Reshaping a nanobody against Cas2

Our target is the CRISPR-associated endonuclease Cas2 from Acidithiobacillaceae.

Here is its sequence: MSRLWMICYDINDSRRRRAIEQELQRYGDRVQKSVFECLLNPEQLRALRTNLLLFLDQEHDSIRYYPLCKRCQDKVCWQGIGNRPDTAEWHIM

And here is the starting nanobody, numbered sequentially along the chain: QVQLQESGGGLVQAGGSLRLSCAASGSIGSIDFMGWYRQAPGKEREQVAGILPGGRTWYADSVKGRFTISRDNDTVYLQMNSLKPEDTAVYYCAAASVGGFDIDLDLDYWGQGTQVTVSS

In silico complex, binder last:
């Protein structure tokens, strides 16, 4: 079962940050400078977290993973530039 | 509980080589990440190289082409060639596992460190 994850990060080195962002882009969309929204099943989440360990400096960097339930996804609000979270499985038929 | 035991450090002249080893022991689930960090006097600890179970690797720019990380089960190695005085540091083995609710952003396990000194 896939869920939308909001993934926020603070990476203190531009090269590590770019590597982490490239991984995140494989799974989702950047919605703010340091925030991605990724639709992930449990296996994809584990794979992503494992791959990010390769680039993450545990002493200087941080990543936070916030799961959004389906009800919460529909209630996401934004101001300024932005769009509704993209949950590719959420297409109107 | 996991313990990491490093070996292979020492004194070497510039241009020389050293091979570091680190073995993980104890009550382990699967180890996902293994890698090496280093800390030179007066500097912050920096990541040197890392490796995942599937063999995917990463290297800091300062060591790329000179250092090679490899892994055999729960033992990780760092082959250090063409050593420079700026490689002088305490080298730490690190390991991490991805768990559901218990992952943390700090590495789960650290070795005691092994001194590498490169003389000119």
């Amino acid at each position: 079962m896939s869920r939308l994850w909001m993934i926020c990060y603070d990476i203190n080195d531009s090269r590590r940050r770019r590597a982490i962002e490239q991984e995140l882009q494989r799974y989702g969309d950047r919605v703010q400078k340091s925030v991605f929204e990724c639709l992930l099943n449990p296996e994809q989440l584990r794979a992503l977290r494992t791959n990010l360990l390769l680039f993450l400096d545990q002493e200087h960097d941080s990543i936070r993973y916030y799961p959004l339930c389906k009800r919460c996804q529909d209630k996401v609000c934004w101001q300024g530039i932005g769009n509704r979270p993209d949950t590719a499985e959420w297409h109107i038929m | 509980q996991v313990q990491l035991q490093e070996s292979g450090g020492g004194l070497v002249q510039a241009g020389g080589s050293l091979r570091l080893s680190c073995a993980a022991s104890g009550s382990i689930g699967s180890i996902d990440f293994m890698g090496w960090y280093r800390q030179a006097p007066g500097k912050e600890r920096e990541q040197v190289a890392g490796i995942l179970p599937g063999g995917r690797t990463w290297y800091a720019d300062s060591v790329k082409g000179r250092f090679t990380i490899s892994r055999d089960n729960d033992t990780v190695y760092l082959q250090m060639n063409s050593l420079k005085p700026e490689d002088t540091a305490v080298y730490y083995c690190a390991a991490a596992s991805v768990g559901g609710f218990d992952i943390d952003l700090d590495l789960d396990y650290w070795g005691q460190g092994t001194q590498v000194t490169v003389s000119s």

Every structure and binding effect we discuss is a computed prediction rather than a measurement.

Consider D32K with F33Y, a pair predicted to worsen binding severely. In the starting nanobody, D32 in CDR1 forms a salt bridge with the target's R46 and rests against its T50, while F33 covers the target's L53 and L54. The variant has no reliable pose. Plausibly, lysine repels R46 or the tyrosine hydroxyl sits badly among leucines. We keep the starting design.

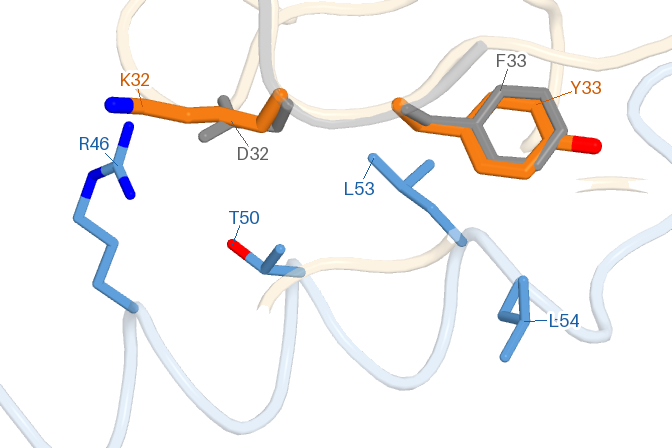
F33Y and D32K are laid onto the earlier pose beside target R46, T50, L53 and L54, with old side chains gray, new ones orange and target residues blue. Here and below, any dashes link polar atoms that lie close in one sampled model; the discussion ignores those that don't recur across predictions.

Let's talk about F33K, T57D, D104S and L105W. Together they badly hurt predicted binding, and no convincing complex emerges. The binder's T57 only grazes target L54, and its D104 and L105 have no lasting partners. That makes F33K, a charge facing two leucines, the natural suspect, though it isn't tested alone.

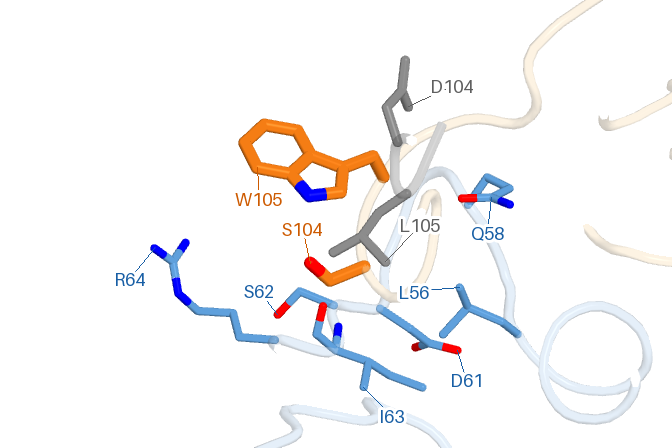
L105W and D104S are laid onto the earlier pose, with target L56, Q58, D61, S62, I63 and R64.

W58N, in CDR2, leaves the nanobody a stronger predicted binder. Tryptophan lies against the target's L54 and F55. Asparagine keeps both contacts and adds a hydrogen bond to the L54 backbone, although the binder's R45 stops leaning on target E59. A compact amide seems to suit this spot, where a backbone group is available beside greasy side chains. We carry W58N forward.

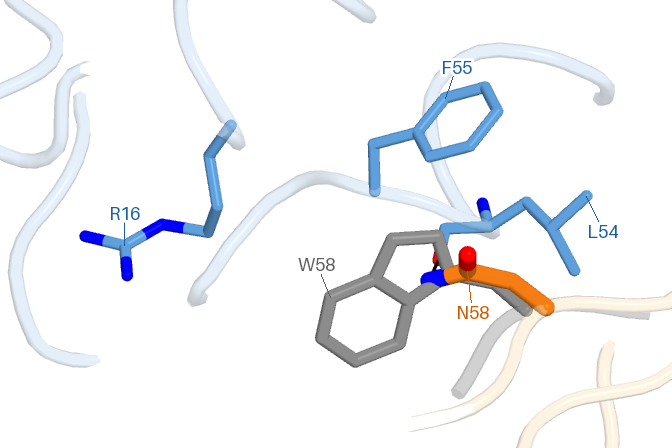
W58N is shown with target R16, L54 and F55.

For D104N, in CDR3, predicted binding is about level with the best design so far. The aspartate has no regular partner, and the asparagine just brushes target R49. Around it, the binder's I103 and L105 gain contacts with target R49, and L105 with L53, while its V98, D106 and D108 each lose one. The exchanges apparently cancel, and we keep D104.

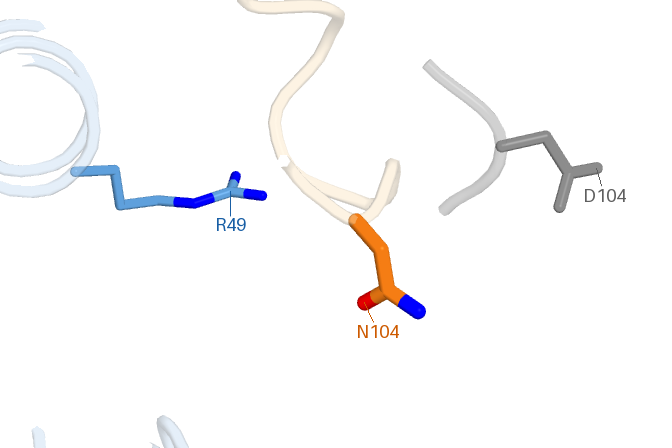
D104N is shown near target R49, with the old binder laid onto the new pose.

The predicted verdict on D32F with L52M: binding is much worse. Phenylalanine cannot replace the salt bridge from D32 to target R46, and methionine replaces a branched CDR2 leucine nestled against the target's T50, N51 and L54. Either could matter, and without a trustworthy pose we cannot see the new contacts.

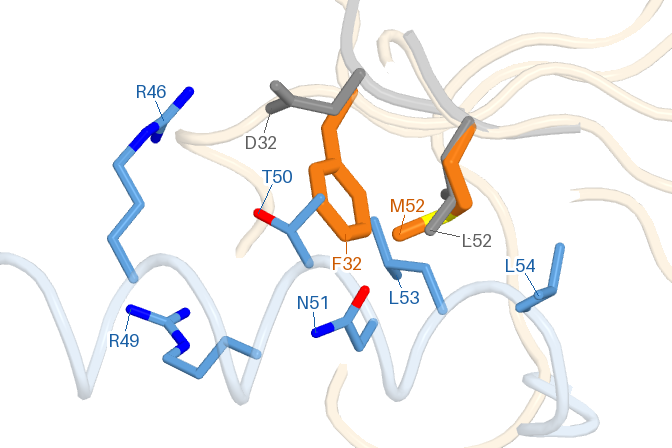
L52M and D32F are laid onto the earlier pose, with target R46, R49, T50, N51, L53 and L54.

Now consider N58L with G100R, which is expected to weaken binding. Leucine still meets the target's L54 and F55, but its side chain cannot hydrogen bond to the backbone. Binder position 100 only skims target R49, as glycine or as arginine. Losing the amide is a likely cause, though the added positive charge may contribute.

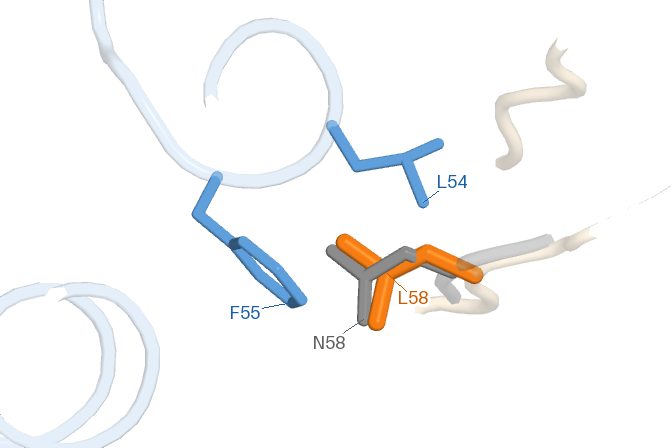
N58L is shown with target L54 and F55.

Let's turn to F33L, N58V, G99D and G100E. They hurt predicted binding greatly, leaving the pose uncertain. The binder gives up its aromatic ring over target L53 and L54, its amide at 58, and two flexible CDR3 glycines near target R49. Acids might seem welcome near arginine, but they don't rescue this combination.

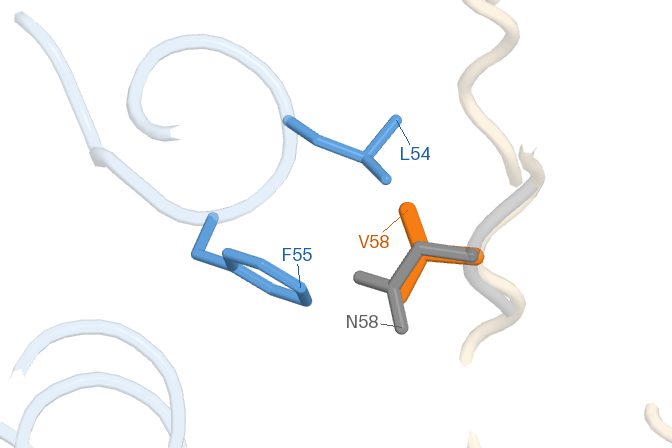
N58V is shown with target L54 and F55.

D32S, G50A, N58W and G99S leave the nanobody a far weaker predicted binder, with no dependable placement. The set removes the charge that pairs with target R46 and reverses our gain at 58. It also adds side chains where the binder's G50 lightly touches target L54 and its G99 approaches target R46 and R49. We can't apportion the damage.

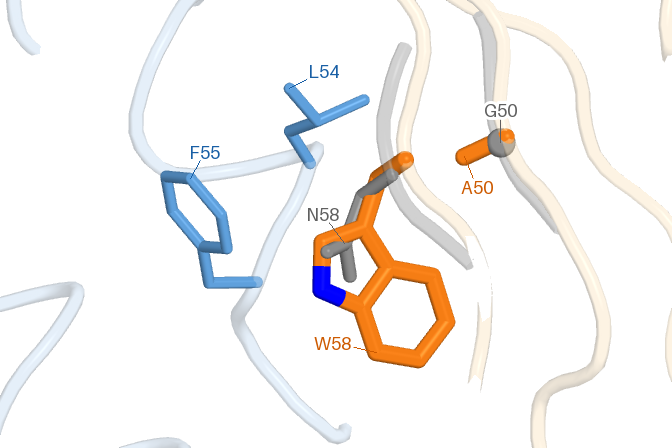
N58W and G50A are laid onto the earlier pose, with target L54 and F55.

For V98I with G100A, computed binding is essentially steady. In CDR3, valine lies against the target's R49, T50 and L53, with a backbone hydrogen bond to R46. Isoleucine keeps that bond and trades packing against T50 for R46. Alanine loses glycine's faint touch on R49, and the binder's D108 eases off target Q58. The extra bulk seems to buy nothing, so neither substitution stays.

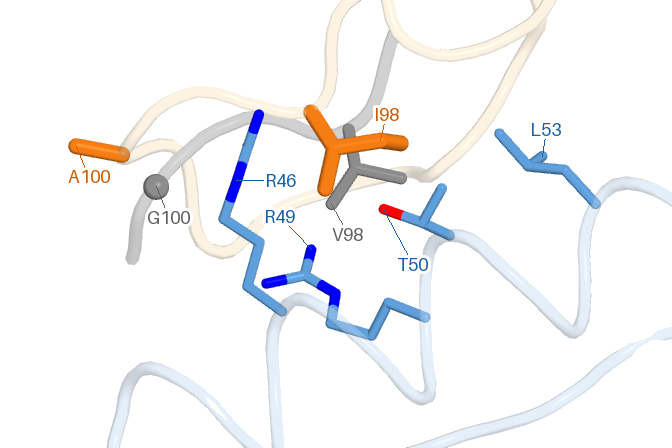
V98I and G100A are shown with target R46, R49, T50 and L53.

The verdict on R56Y, in CDR2: predicted binding falls sharply. The binder's R56 forms a salt bridge with target E23 and lies along L54, despite the like charge of target R26 nearby. Tyrosine would relieve that repulsion, yet the variant finds no credible pose. We can infer that the salt bridge is worth more than the repulsion costs.

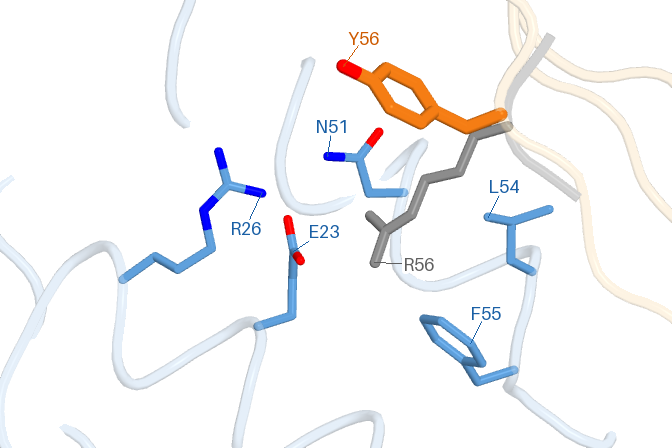
R56Y is shown with target E23, R26, N51, L54 and F55.

Consider I28T with D108Y, which is predicted to improve binding. In CDR3, D108 touches and hydrogen bonds to the target's Q58. Tyrosine does both and also reaches target L53, offering a ring for the leucine while remaining able to make polar contacts. Position 28, in CDR1, has no persistent contact either way, so tyrosine is the likelier contributor, although it isn't isolated. Both join N58 in the best design so far.

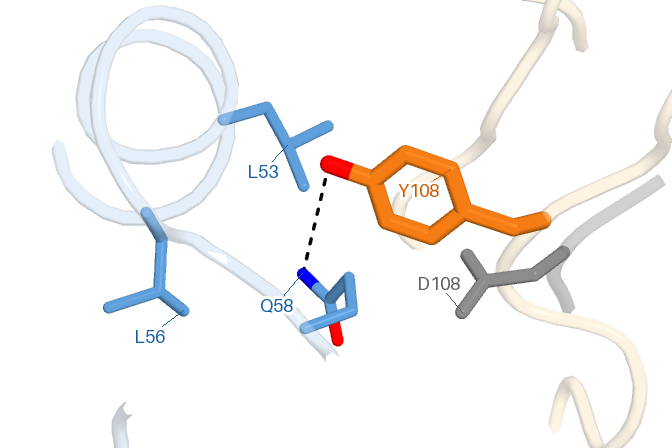
D108Y is shown with target L53, L56 and Q58.

Let's talk about N58W with Y108N. This pair hurts modelled binding. Tryptophan spreads over the target's R15, L54 and F55 but gives up the backbone hydrogen bond. Asparagine at 108 loses target L53 and hardly reaches Q58. The binder's W110 picks up target E59, evidently too little to compensate.

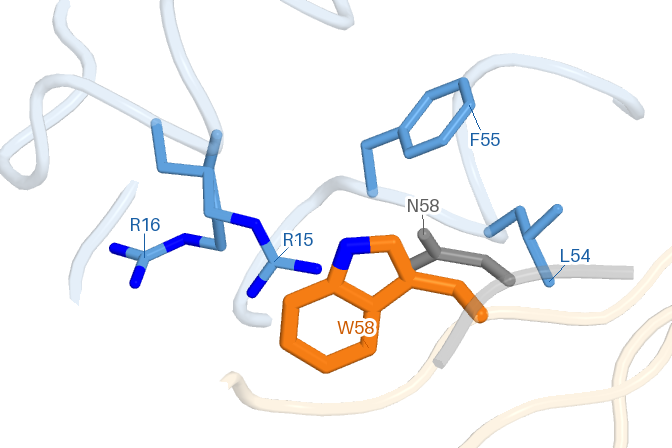
N58W is shown with target R15, R16, L54 and F55.

G50L with Y108V leaves us a much weaker predicted binder, whose position on the target is unresolved. The binder's G50, in CDR2, sits just within reach of target L54, so a leucine there may crowd the interface. Valine, meanwhile, lacks the length and polarity that tyrosine offers target L53 and Q58.

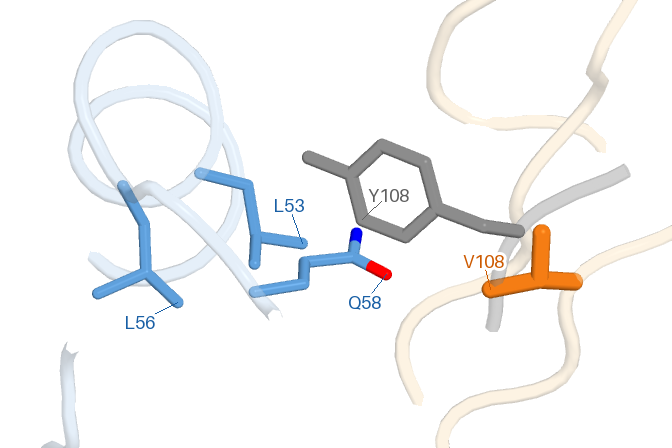
Y108V is shown with target L53, L56 and Q58.

For P53I and G54T in CDR2, together with G100E and L105R in CDR3, predicted binding is higher. None of these positions holds a stable target contact before or after, and the binder's N58 even loses its hydrogen bond to target L54, so that bond appears dispensable here. The contacts don't explain this gain. All four substitutions go into the best design so far.

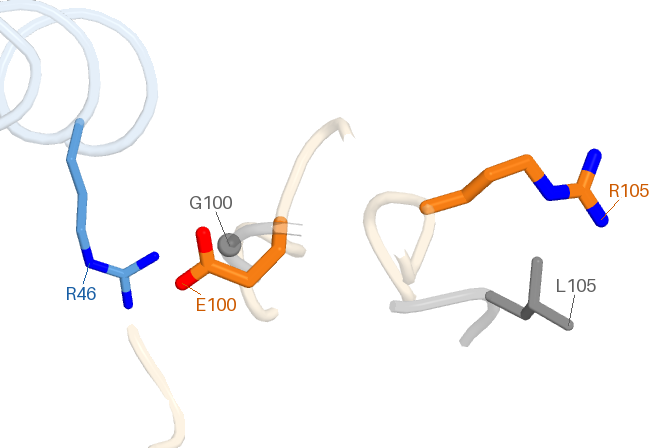
G100E and L105R are shown with target R46.

Our verdict on G99R: predicted binding is about the same. The binder's glycine now makes a backbone hydrogen bond to target R49, whereas arginine holds no consistent contact. That bond seems to count for little, but with nothing gained we keep G99.

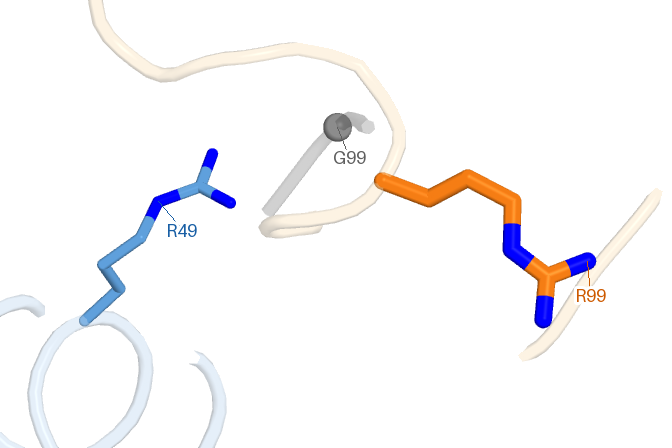
G99R is shown with target R49.

Consider D32E, L52Y, F101L and D106G, which together are expected to worsen binding drastically. All four alter working contacts. The binder's D32 and D106 pair with target R46 and R49 respectively, its L52 fits against target T50, N51 and L54, and its F101 sits among target W5, L45, R49 and Y65. No reliable pose remains, so crowding, lost packing and a lost charge are all possible causes.

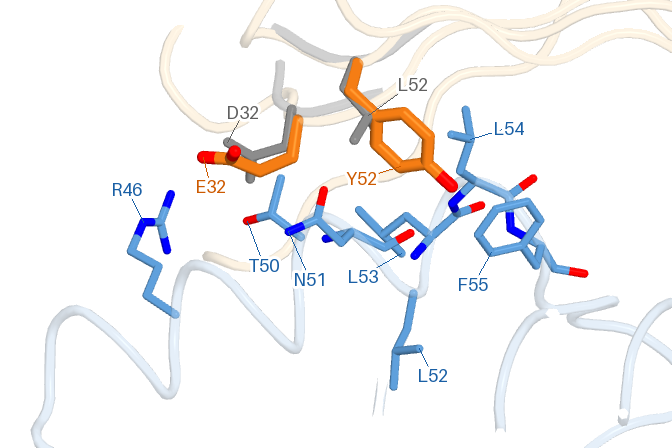
L52Y and D32E are laid onto the earlier pose, with target R46 and T50 through F55.

Let's look at L52M on its own. It hurts predicted binding severely. Methionine still reaches the target's T50 and L54 but loses N51. Two hydrogen bonds also disappear, from binder Q47 to the target's L54 backbone and from binder R56 to target N51, and new contacts elsewhere don't make up the difference. Both side chains are hydrophobic, so leucine's branched shape is probably what matters. This substitution could by itself account for the earlier result with D32F.

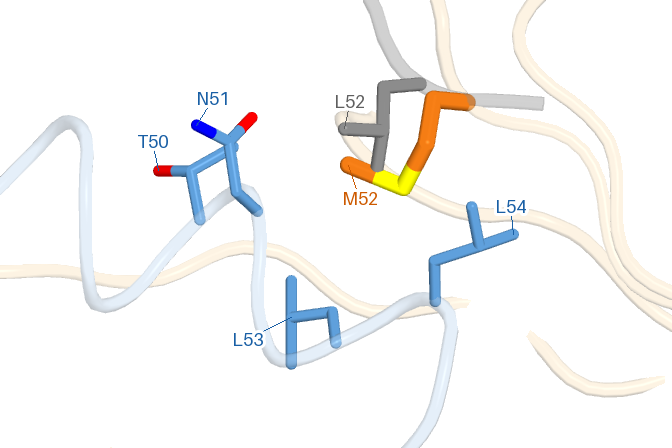
L52M is shown with target T50, N51, L53 and L54.

N58G leaves the nanobody a weaker predicted binder. Even without its hydrogen bond, asparagine rests against the target's L54 and F55, whereas glycine scarcely reaches L54. The binder's E44 and D61 gain contacts with target H60 and R15, but the lost packing seems to matter more. We keep N58.

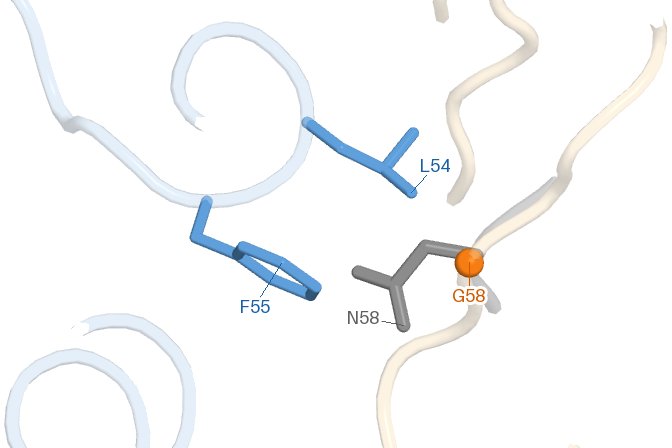
N58G is shown with target L54 and F55.

The best design overall therefore carries I28T, P53I, G54T, W58N, G100E, L105R and D108Y. It is predicted to bind far better than the starting nanobody, with a confidently modelled interface.

Here is its sequence: QVQLQESGGGLVQAGGSLRLSCAASGSTGSIDFMGWYRQAPGKEREQVAGILITGRTNYADSVKGRFTISRDNDTVYLQMNSLKPEDTAVYYCAAASVGEFDIDRDLYYWGQGTQVTVSS

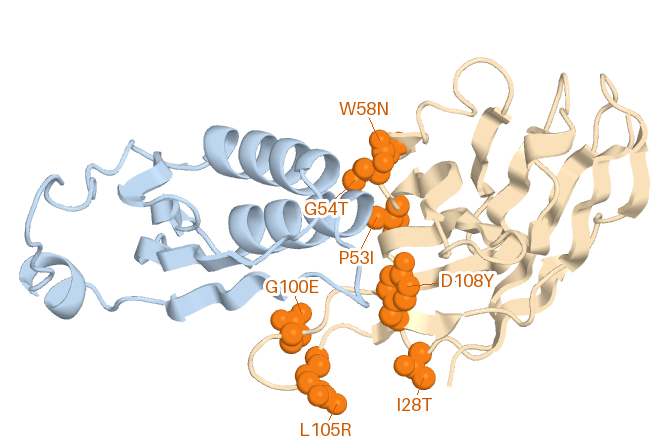
The whole final complex has the target in pale blue, the binder in pale orange and side chains that differ from the start as orange spheres.

So what does this target want? The predictions favor a close hydrophobic fit around its helical L53, L54 and F55. The binder supplies that with an aromatic F33, small nonpolar A96 and V98, and a branched L52, where even methionine is costly. F101 covers the neighboring patch around target W5 and Y65, and framework Q47 hydrogen bonds to the target's L54 backbone. At binder position 58, compact asparagine is favored over both tryptophan and glycine. At 108, tyrosine beside target Q58 appears helpful, though it never changes alone.

Around that core, the predictions favor matched charges: binder R56 facing target E23, and aspartates at 32 and 106 facing target R46 and R49, with only R56 tested separately. They argue against removing those charges and, more tentatively, against replacing F33 or enlarging G50. Binder positions with little or no target contact, such as 28, 53, 54, 100, 104 and 105, appear to offer the most room to explore.